Nanobody mutations against a bacterial NusB/RsmB/TIM44 domain-containing protein

The target was a bacterial NusB/RsmB/TIM44 domain-containing protein, possibly one domain of it: MKDFRAISFESIFNSDINFEHTEVVKNKLEDNQLLRCNQLLENTKLNNERIINSIETYSNNWSYARIGKVEKCTLILGISELIMNLTPKKVVISEWVKLTDKHSSQSGAKFVNGILNAVSNEIE

The starting nanobody, numbered sequentially along its chain, was: QLQLVESGGGLVQAGGSMRLSCAASRNLEYQIWGWHRQAPGKQRELVAKILMPTQEYADSVKGRFTISRDNTKNTVYLQMNSLKVEDTAVYYCAAELPILKKSYWGQGTQVTVSS

Modelled complex:
Amino acid sequence: MKDFRAISFESIFNSDINFEHTEVVKNKLEDNQLLRCNQLLENTKLNNERIINSIETYSNNWSYARIGKVEKCTLILGISELIMNLTPKKVVISEWVKLTDKHSSQSGAKFVNGILNAVSNEIE
Amino acid sequence: QLQLVESGGGLVQAGGSMRLSCAASRNLEYQIWGWHRQAPGKQRELVAKILMPTQEYADSVKGRFTISRDNTKNTVYLQMNSLKVEDTAVYYCAAELPILKKSYWGQGTQVTVSS
Repeated sequence: MKDFRAISFESIFNSDINFEHTEVVKNKLEDNQLLRCNQLLENTKLNNERIINSIETYSNNWSYARIGKVEKCTLILGISELIMNLTPKKVVISEWVKLTDKHSSQSGAKFVNGILNAVSNEIE
Repeated sequence: QLQLVESGGGLVQAGGSMRLSCAASRNLEYQIWGWHRQAPGKQRELVAKILMPTQEYADSVKGRFTISRDNTKNTVYLQMNSLKVEDTAVYYCAAELPILKKSYWGQGTQVTVSS
């Protein structure tokens, strides 16, 4: 059974990170997981500009275009979830870093971990 | 509220050295810290910035200025060596927080380099 993070990741990955055309995949999520997925995706759309700006800033103005697609997706959603501030920050970071490692690489996971920690430090 | 407080400015002869300090009211370990300066009649310009572990410097100060950080004291330093009269300016410490869409600035400290 997939959780809301995995479904959110698949949604934006499959839309090529295009929030105007991101569809929530209707699958066998329980109602609370579907609600959390929709909340995350909606918050992501609402805060897209500040999320992208933070990625570019914390990657030391490294070109956003050079970041891998998996890392882009997990960074975008991870930052969105941190902004929502509904789940302990360490849990949020751990889950998105784990998802990055699963779908990309250990070096990608380290990259995502660094940026998510920087963002989390702002929010408190 | 985040506060940045500069110290260490003053009068120094050309060729001399000076160290500026910028203390933050809370931990900014992961944030971008910078030193900027503004000479009379000129626009404020970036002098040095640090985003762990990377440092960046304006061309005019490379090799002479060093930015560093002591996270245990929430403090960023600017070591200025081989000072020139053209380094005379008010020096400002800044921190950038892109999620909050805020930049925080200190009040500035005067550095005057006499010939």

All structures and effects reported here were computational predictions, not measurements.

As far as binding the target went, the first candidate, Q31H, was predicted to be detrimental, so the starting design remained the reference, the best design so far. In CDR1, Gln31 had hydrogen-bonded to target Tyr58 and the backbone of target Ala118. Histidine gave no reliable binding pose, perhaps because its shorter, stiffer side chain could not reach both partners.

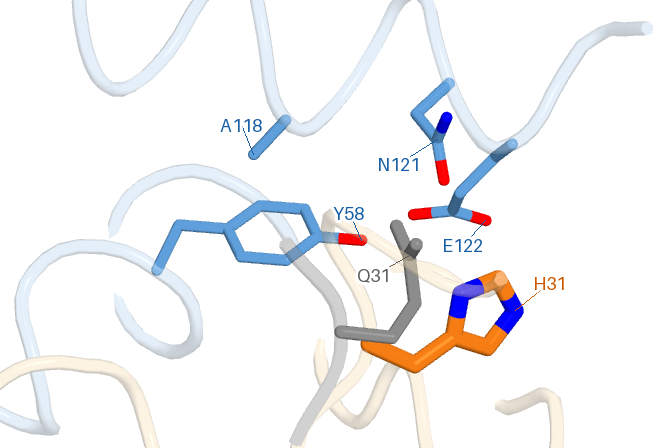
Q31H laid onto the earlier pose, with the old side chain gray, the new one orange and target Tyr58, Ala118, Asn121 and Glu122 blue. Here and below, any dashes link polar atoms that lie close in one sampled model; the text follows the consensus of the predictions, so the two can differ.

With P98L in CDR3, the reference was expected to remain the better binder. Pro98 had rested against target Ser54, Thr57, Tyr58 and Glu122, whereas the leucine variant could not be placed with confidence. The proline ring may have held the loop in a shape that suited this helical surface.

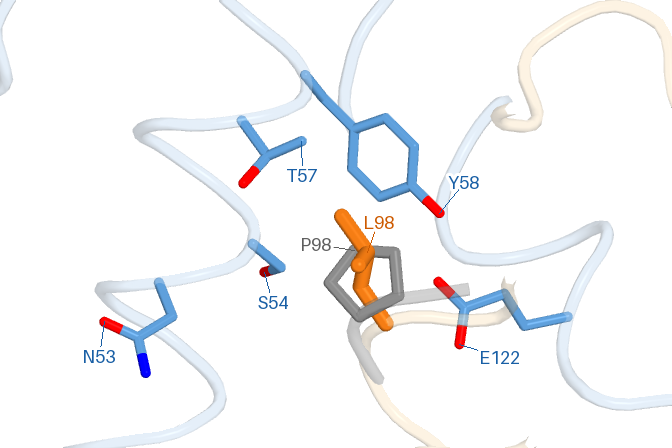
P98L beside target Ser54, Thr57, Tyr58 and Glu122.

Next came L51F/I99L. Predicted binding was enhanced, and this candidate became the reference. In CDR2, Leu51 had touched target Tyr58 and Asn60, while Phe51 lay against Tyr58, Ile115 and Ala118, a nonpolar patch suited to an aromatic ring. In CDR3, Leu99 kept the packing against target Ser54 and Ile83 and the backbone hydrogen bond to Glu122. It lost the bond to target Arg50 and packed against Arg50 and Ile123 instead of Val119 and Glu122. Elsewhere, binder Tyr30 and Met52 reached target Gly114 and binder Ile32 reached target Tyr58, while binder Arg26 and Gln31 each lost a hydrogen bond. This candidate could not separate the effects of the two mutations.

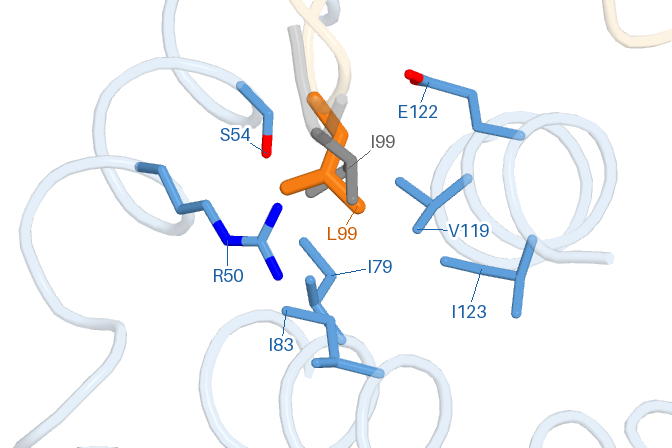
I99L among target Arg50, Ser54, Ile83, Val119, Glu122 and Ile123.

For target binding, K101Y was computed to be detrimental. Binder Lys101 had made no stable contact. Tyr101 reached target Arg50 and Asn53, and binder Gln31 and Pro98 gained contacts too, but Leu99 came away from target Ser54. The added contacts may not have made up for disturbing that leucine.

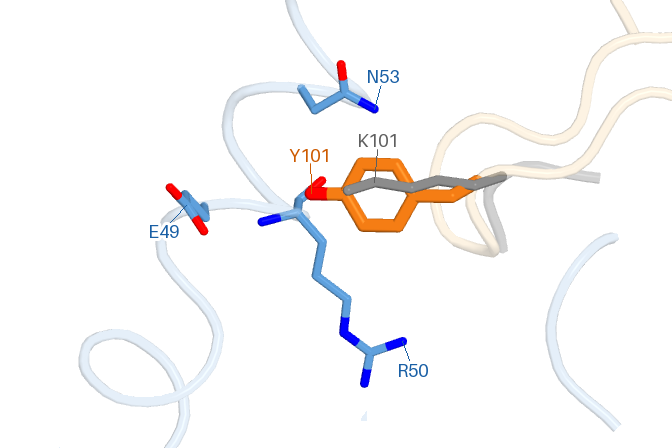
K101Y near target Glu49, Arg50 and Asn53.

L99S left the reference as by far the better predicted binder. Leu99 had nestled among target Arg50, Ser54, Ile83 and Ile123, and with serine no dependable pose emerged. A small polar side chain probably left this partly hydrophobic pocket unfilled.

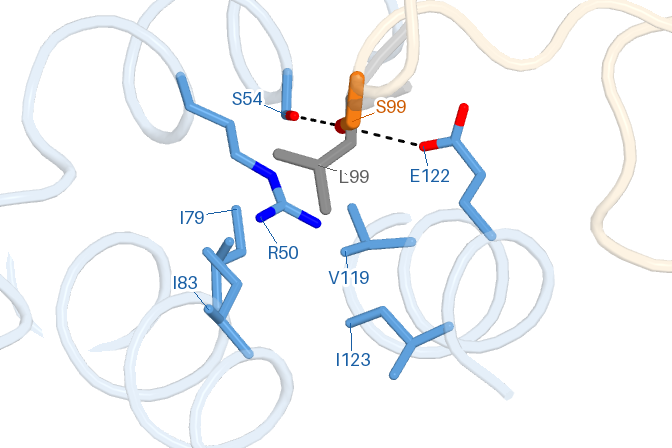
L99S among target Arg50, Ser54, Ile83 and Ile123.

Y30M was examined next, and it greatly diminished modelled binding. In CDR1, Tyr30 had covered target Gly114, Asn117 and Ala118, but the methionine variant had no convincing placement. Glycine and alanine leave a shallow helix face, which a flat ring may cover better than a flexible chain.

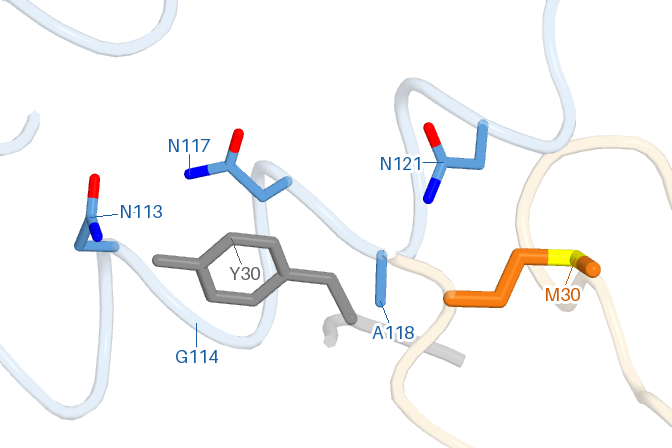
Y30M laid onto the earlier pose, beside target Gly114, Asn117 and Ala118.

In terms of binding, the reversion L99I was predicted to be strongly detrimental. The pocket contacts of binder Leu99 gave way to an uncertain pose, although the starting design had docked with isoleucine here. With Phe51 present, the position of the side chain's branch apparently mattered, suggesting that the earlier gain had depended on Leu99.

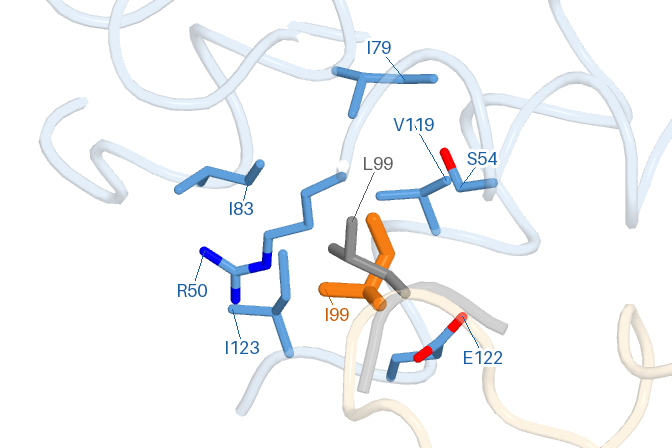
L99I among target Arg50, Ser54, Ile79, Ile83 and Ile123.

With Q55T/L97F, the reference was roughly matched as a predicted binder, and it was retained. Binder position 55 made no lasting contact with either side chain, and Phe97 leaned on target Glu122 as Leu97 had. New hydrogen bonds from binder Gln31 to target Tyr58 and Asn121 brought no evident net gain.

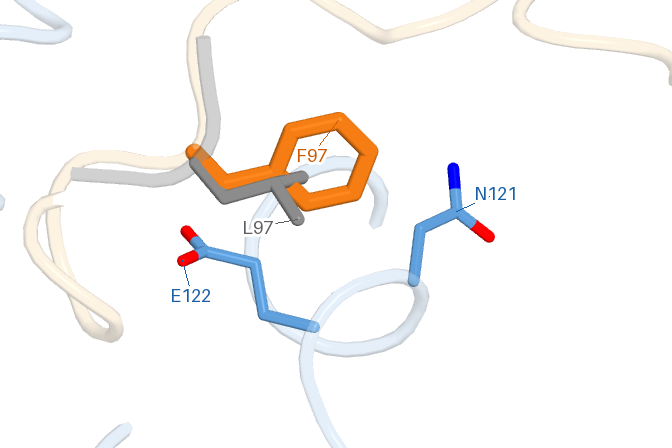
L97F beside target Asn121 and Glu122.

The next candidate, E56N in CDR2, enhanced computed binding and became the reference. Both Glu56 and Asn56 hydrogen-bonded to target Asn60, so the contacts did not explain the gain. A shorter, neutral amide may have been less costly to hold at the interface than a carboxylate.

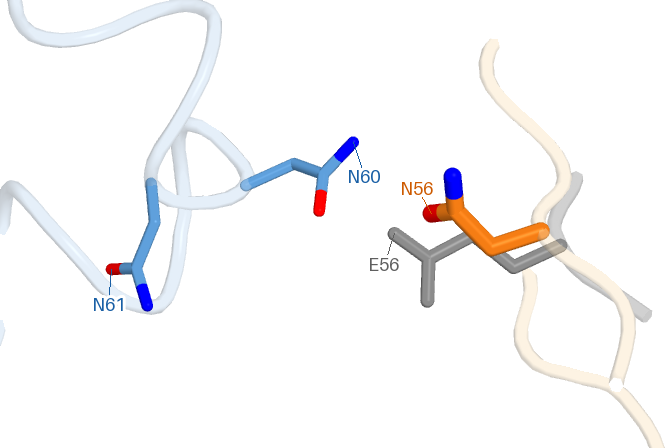
E56N near target Asn60 and Asn61.

Where binding was concerned, Y30T/F51M/L100R was predicted to be highly detrimental, and the pose became unreliable. The mutations removed the Tyr30 and Phe51 rings from around target Ala118. They also put a charge in place of Leu100, which had held target Glu122 through packing and a backbone hydrogen bond. No single mutation could be blamed.

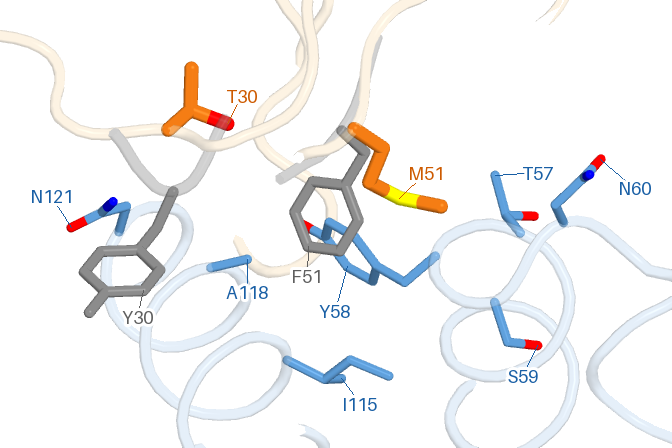
F51M and Y30T laid onto the earlier pose, near target Tyr58, Ile115, Ala118 and Asn121.

When L97F went in alone, the candidate was predicted to outperform the reference as a binder, and it was carried forward. Phe97 still lay against target Glu122, while binder Leu99 shifted from target Ile123 to Ile79. The larger ring may have adjusted how CDR3 sat in the pocket. The earlier neutral result could have reflected either Q55T or the presence of Glu56.

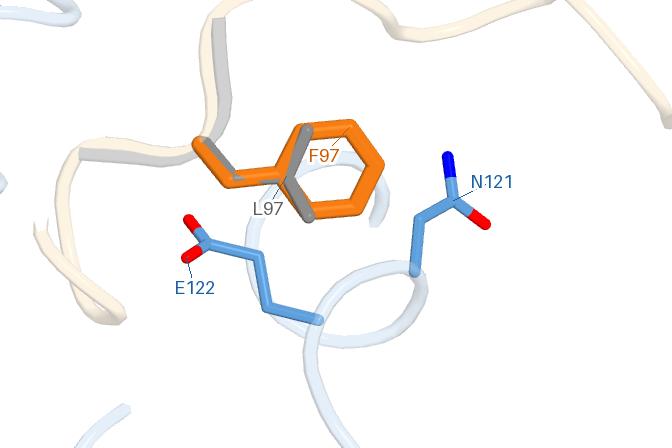
L97F with target Asn121 and Glu122.

K101Y was then examined on this reference, and predicted binding was diminished. Unlike lysine, Tyr101 again met target Arg50 and Asn53, and binder Gln31 gained contacts. However, Leu99 lost target Ser54 and Ile79, and the Tyr30 backbone lost a hydrogen bond to target Asn121. The repeat supported the idea that tyrosine here unseated Leu99.

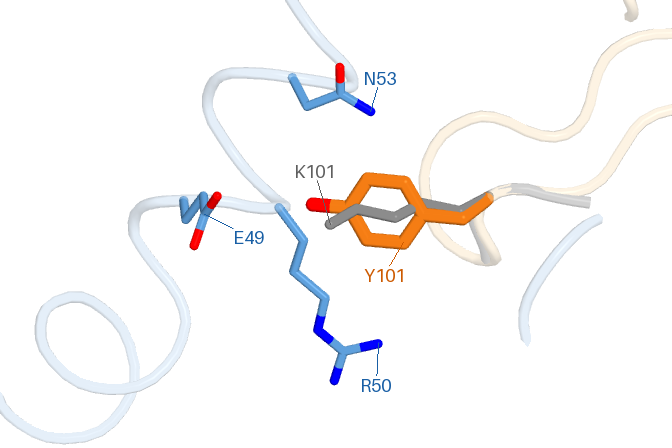
K101Y beside target Glu49, Arg50 and Asn53.

For modelled binding, Y30S/N56T/L99F was severely detrimental. Ser30 kept target Asn117 and Ala118 but lost Gly114 and the backbone bond to Asn121. Thr56 only grazed target Asn60, to which Asn56 had hydrogen-bonded. Phe99 gained contacts, including target Val119 and Ile123, but lost Ile79. Any of the three could have contributed, and wider contact in the pocket did not rescue the combination.

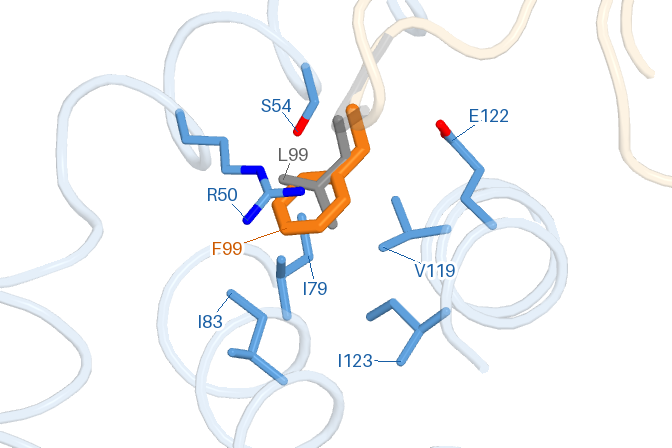
L99F among target Arg50, Ile79, Ile83, Val119 and Ile123.

Against Q31T/M52L/F97R, the reference was expected to be the better binder. Thr31 lost the faint contact of Gln31 with target Asn121, and Leu52 touched target Gly114 as methionine had. Arg97 stayed against target Glu122 and added hydrogen bonds to the backbone there and at Asn121. Meanwhile binder Tyr30 lost its backbone bond, and Leu99 slipped from target Ile79 back to Ile123. That shift may have mattered, but no mutation was isolated.

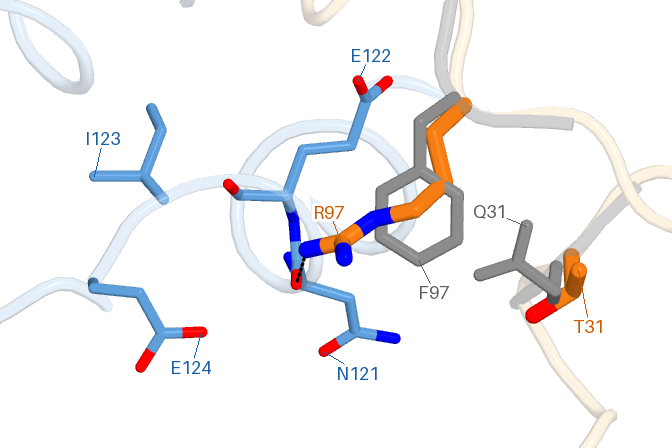
F97R and Q31T near target Asn121, Glu122 and Ile123.

I32L/M52L/S103T followed. It enhanced predicted binding and became the reference. Leu32 and Leu52 kept their predecessors' contacts with target Tyr58 and Gly114 respectively, and binder position 103 had no steady partner before or after. Binder Lys49 gained contact with target Asn60, while Tyr30 lost its backbone bond to target Asn121. A subtly better fit was plausible, but the contacts did not single out a cause.

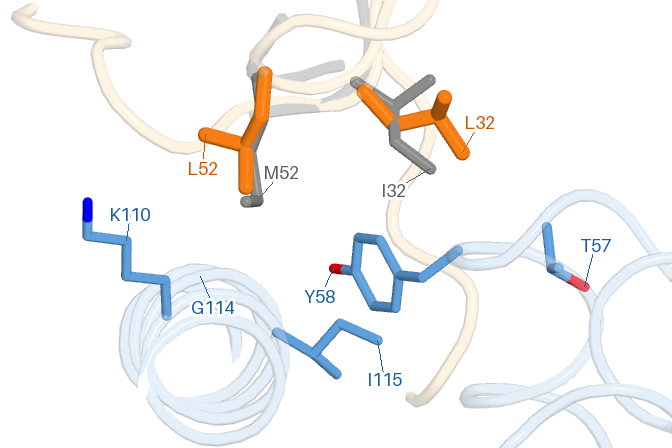
I32L and M52L near target Thr57, Tyr58, Gly114 and Ile115.

As for binding the target, F97R/P98I was computed to be very detrimental. Arg97 stayed against target Glu122, and Ile98 kept proline's contacts while adding backbone hydrogen bonds to target Tyr58 and Glu122. Yet binder Phe51 lost target Ile115, Leu99 lost target Ser54, and binder Thr54 replaced Lys49 against target Asn60. Losing proline may have reshaped the loop, although the arginine could also have contributed.

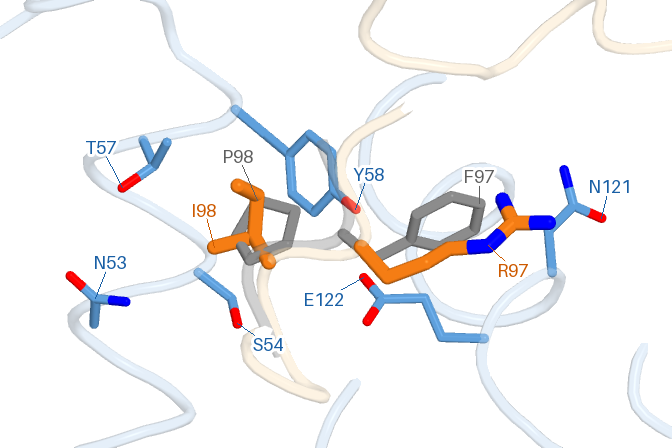
P98I and F97R beside target Ser54, Thr57, Tyr58 and Glu122.

With Y30T alone, the reference was much the better predicted binder. Thr30 hydrogen-bonded to target Asn121 but gave up tyrosine's packing on Gly114, Asn117 and Ala118. New contacts from binder Leu99 to target Ser54 and Ile123 did not compensate. As with methionine, the missing ring was the likely cause.

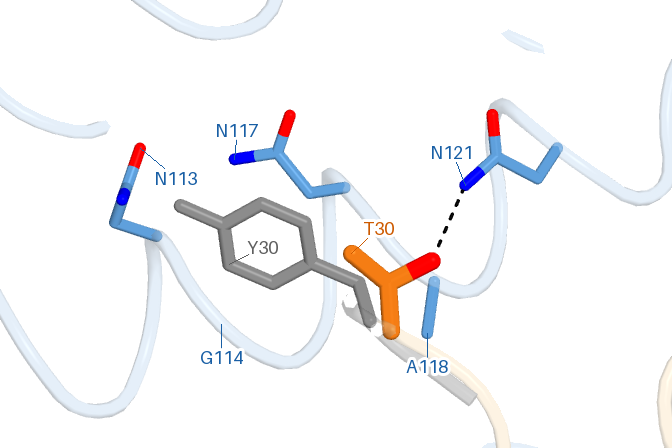
Y30T beside target Gly114, Asn117, Ala118 and Asn121.

The best design overall carried I32L/L51F/M52L/E56N/L97F/I99L/S103T. It had a confidently modelled interface and was predicted to bind far better than the start: QLQLVESGGGLVQAGGSMRLSCAASRNLEYQLWGWHRQAPGKQRELVAKIFLPTQNYADSVKGRFTISRDNTKNTVYLQMNSLKVEDTAVYYCAAEFPLLKKTYWGQGTQVTVSS

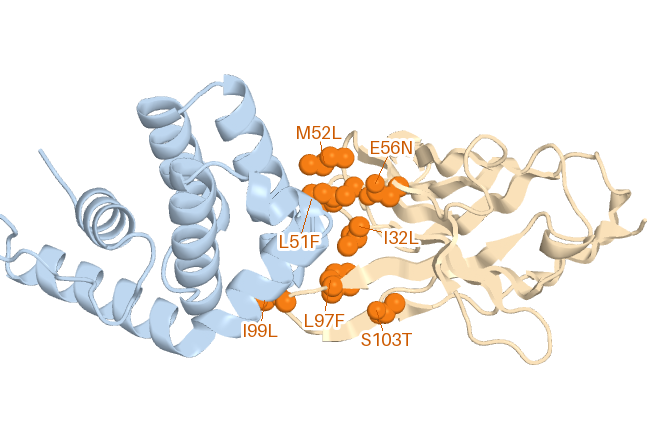
The whole final complex, with the target pale blue, the binder pale orange and side chains that differ from the start as orange spheres.

Overall, the predictions favored a binder that covered the target's helices with well-fitted aromatic and nonpolar side chains. The clearest preferences were Tyr30 over target Gly114, Asn117 and Ala118, rigid Pro98 against target Ser54, Thr57 and Tyr58, and Leu99 in the pocket of target Arg50, Ser54, Ile79 and Ile83. Phe97 was favored beside target Glu122, which hydrogen-bonded to the backbone of binder Leu99 and Leu100, and neutral Asn56 was favored opposite target Asn60. Binder Phe51, Leu32 and Leu52 completed the packing around target Tyr58 and Gly114, although each arrived with other mutations.

The predictions disfavored removing the ring at binder position 30, replacing Pro98, swapping Leu99 for serine or even isoleucine, and placing tyrosine at 101. Histidine at 31 also fared poorly, as did both combinations containing Arg97. Extra hydrogen bonds did not improve predicted binding when they came at the expense of the central packing.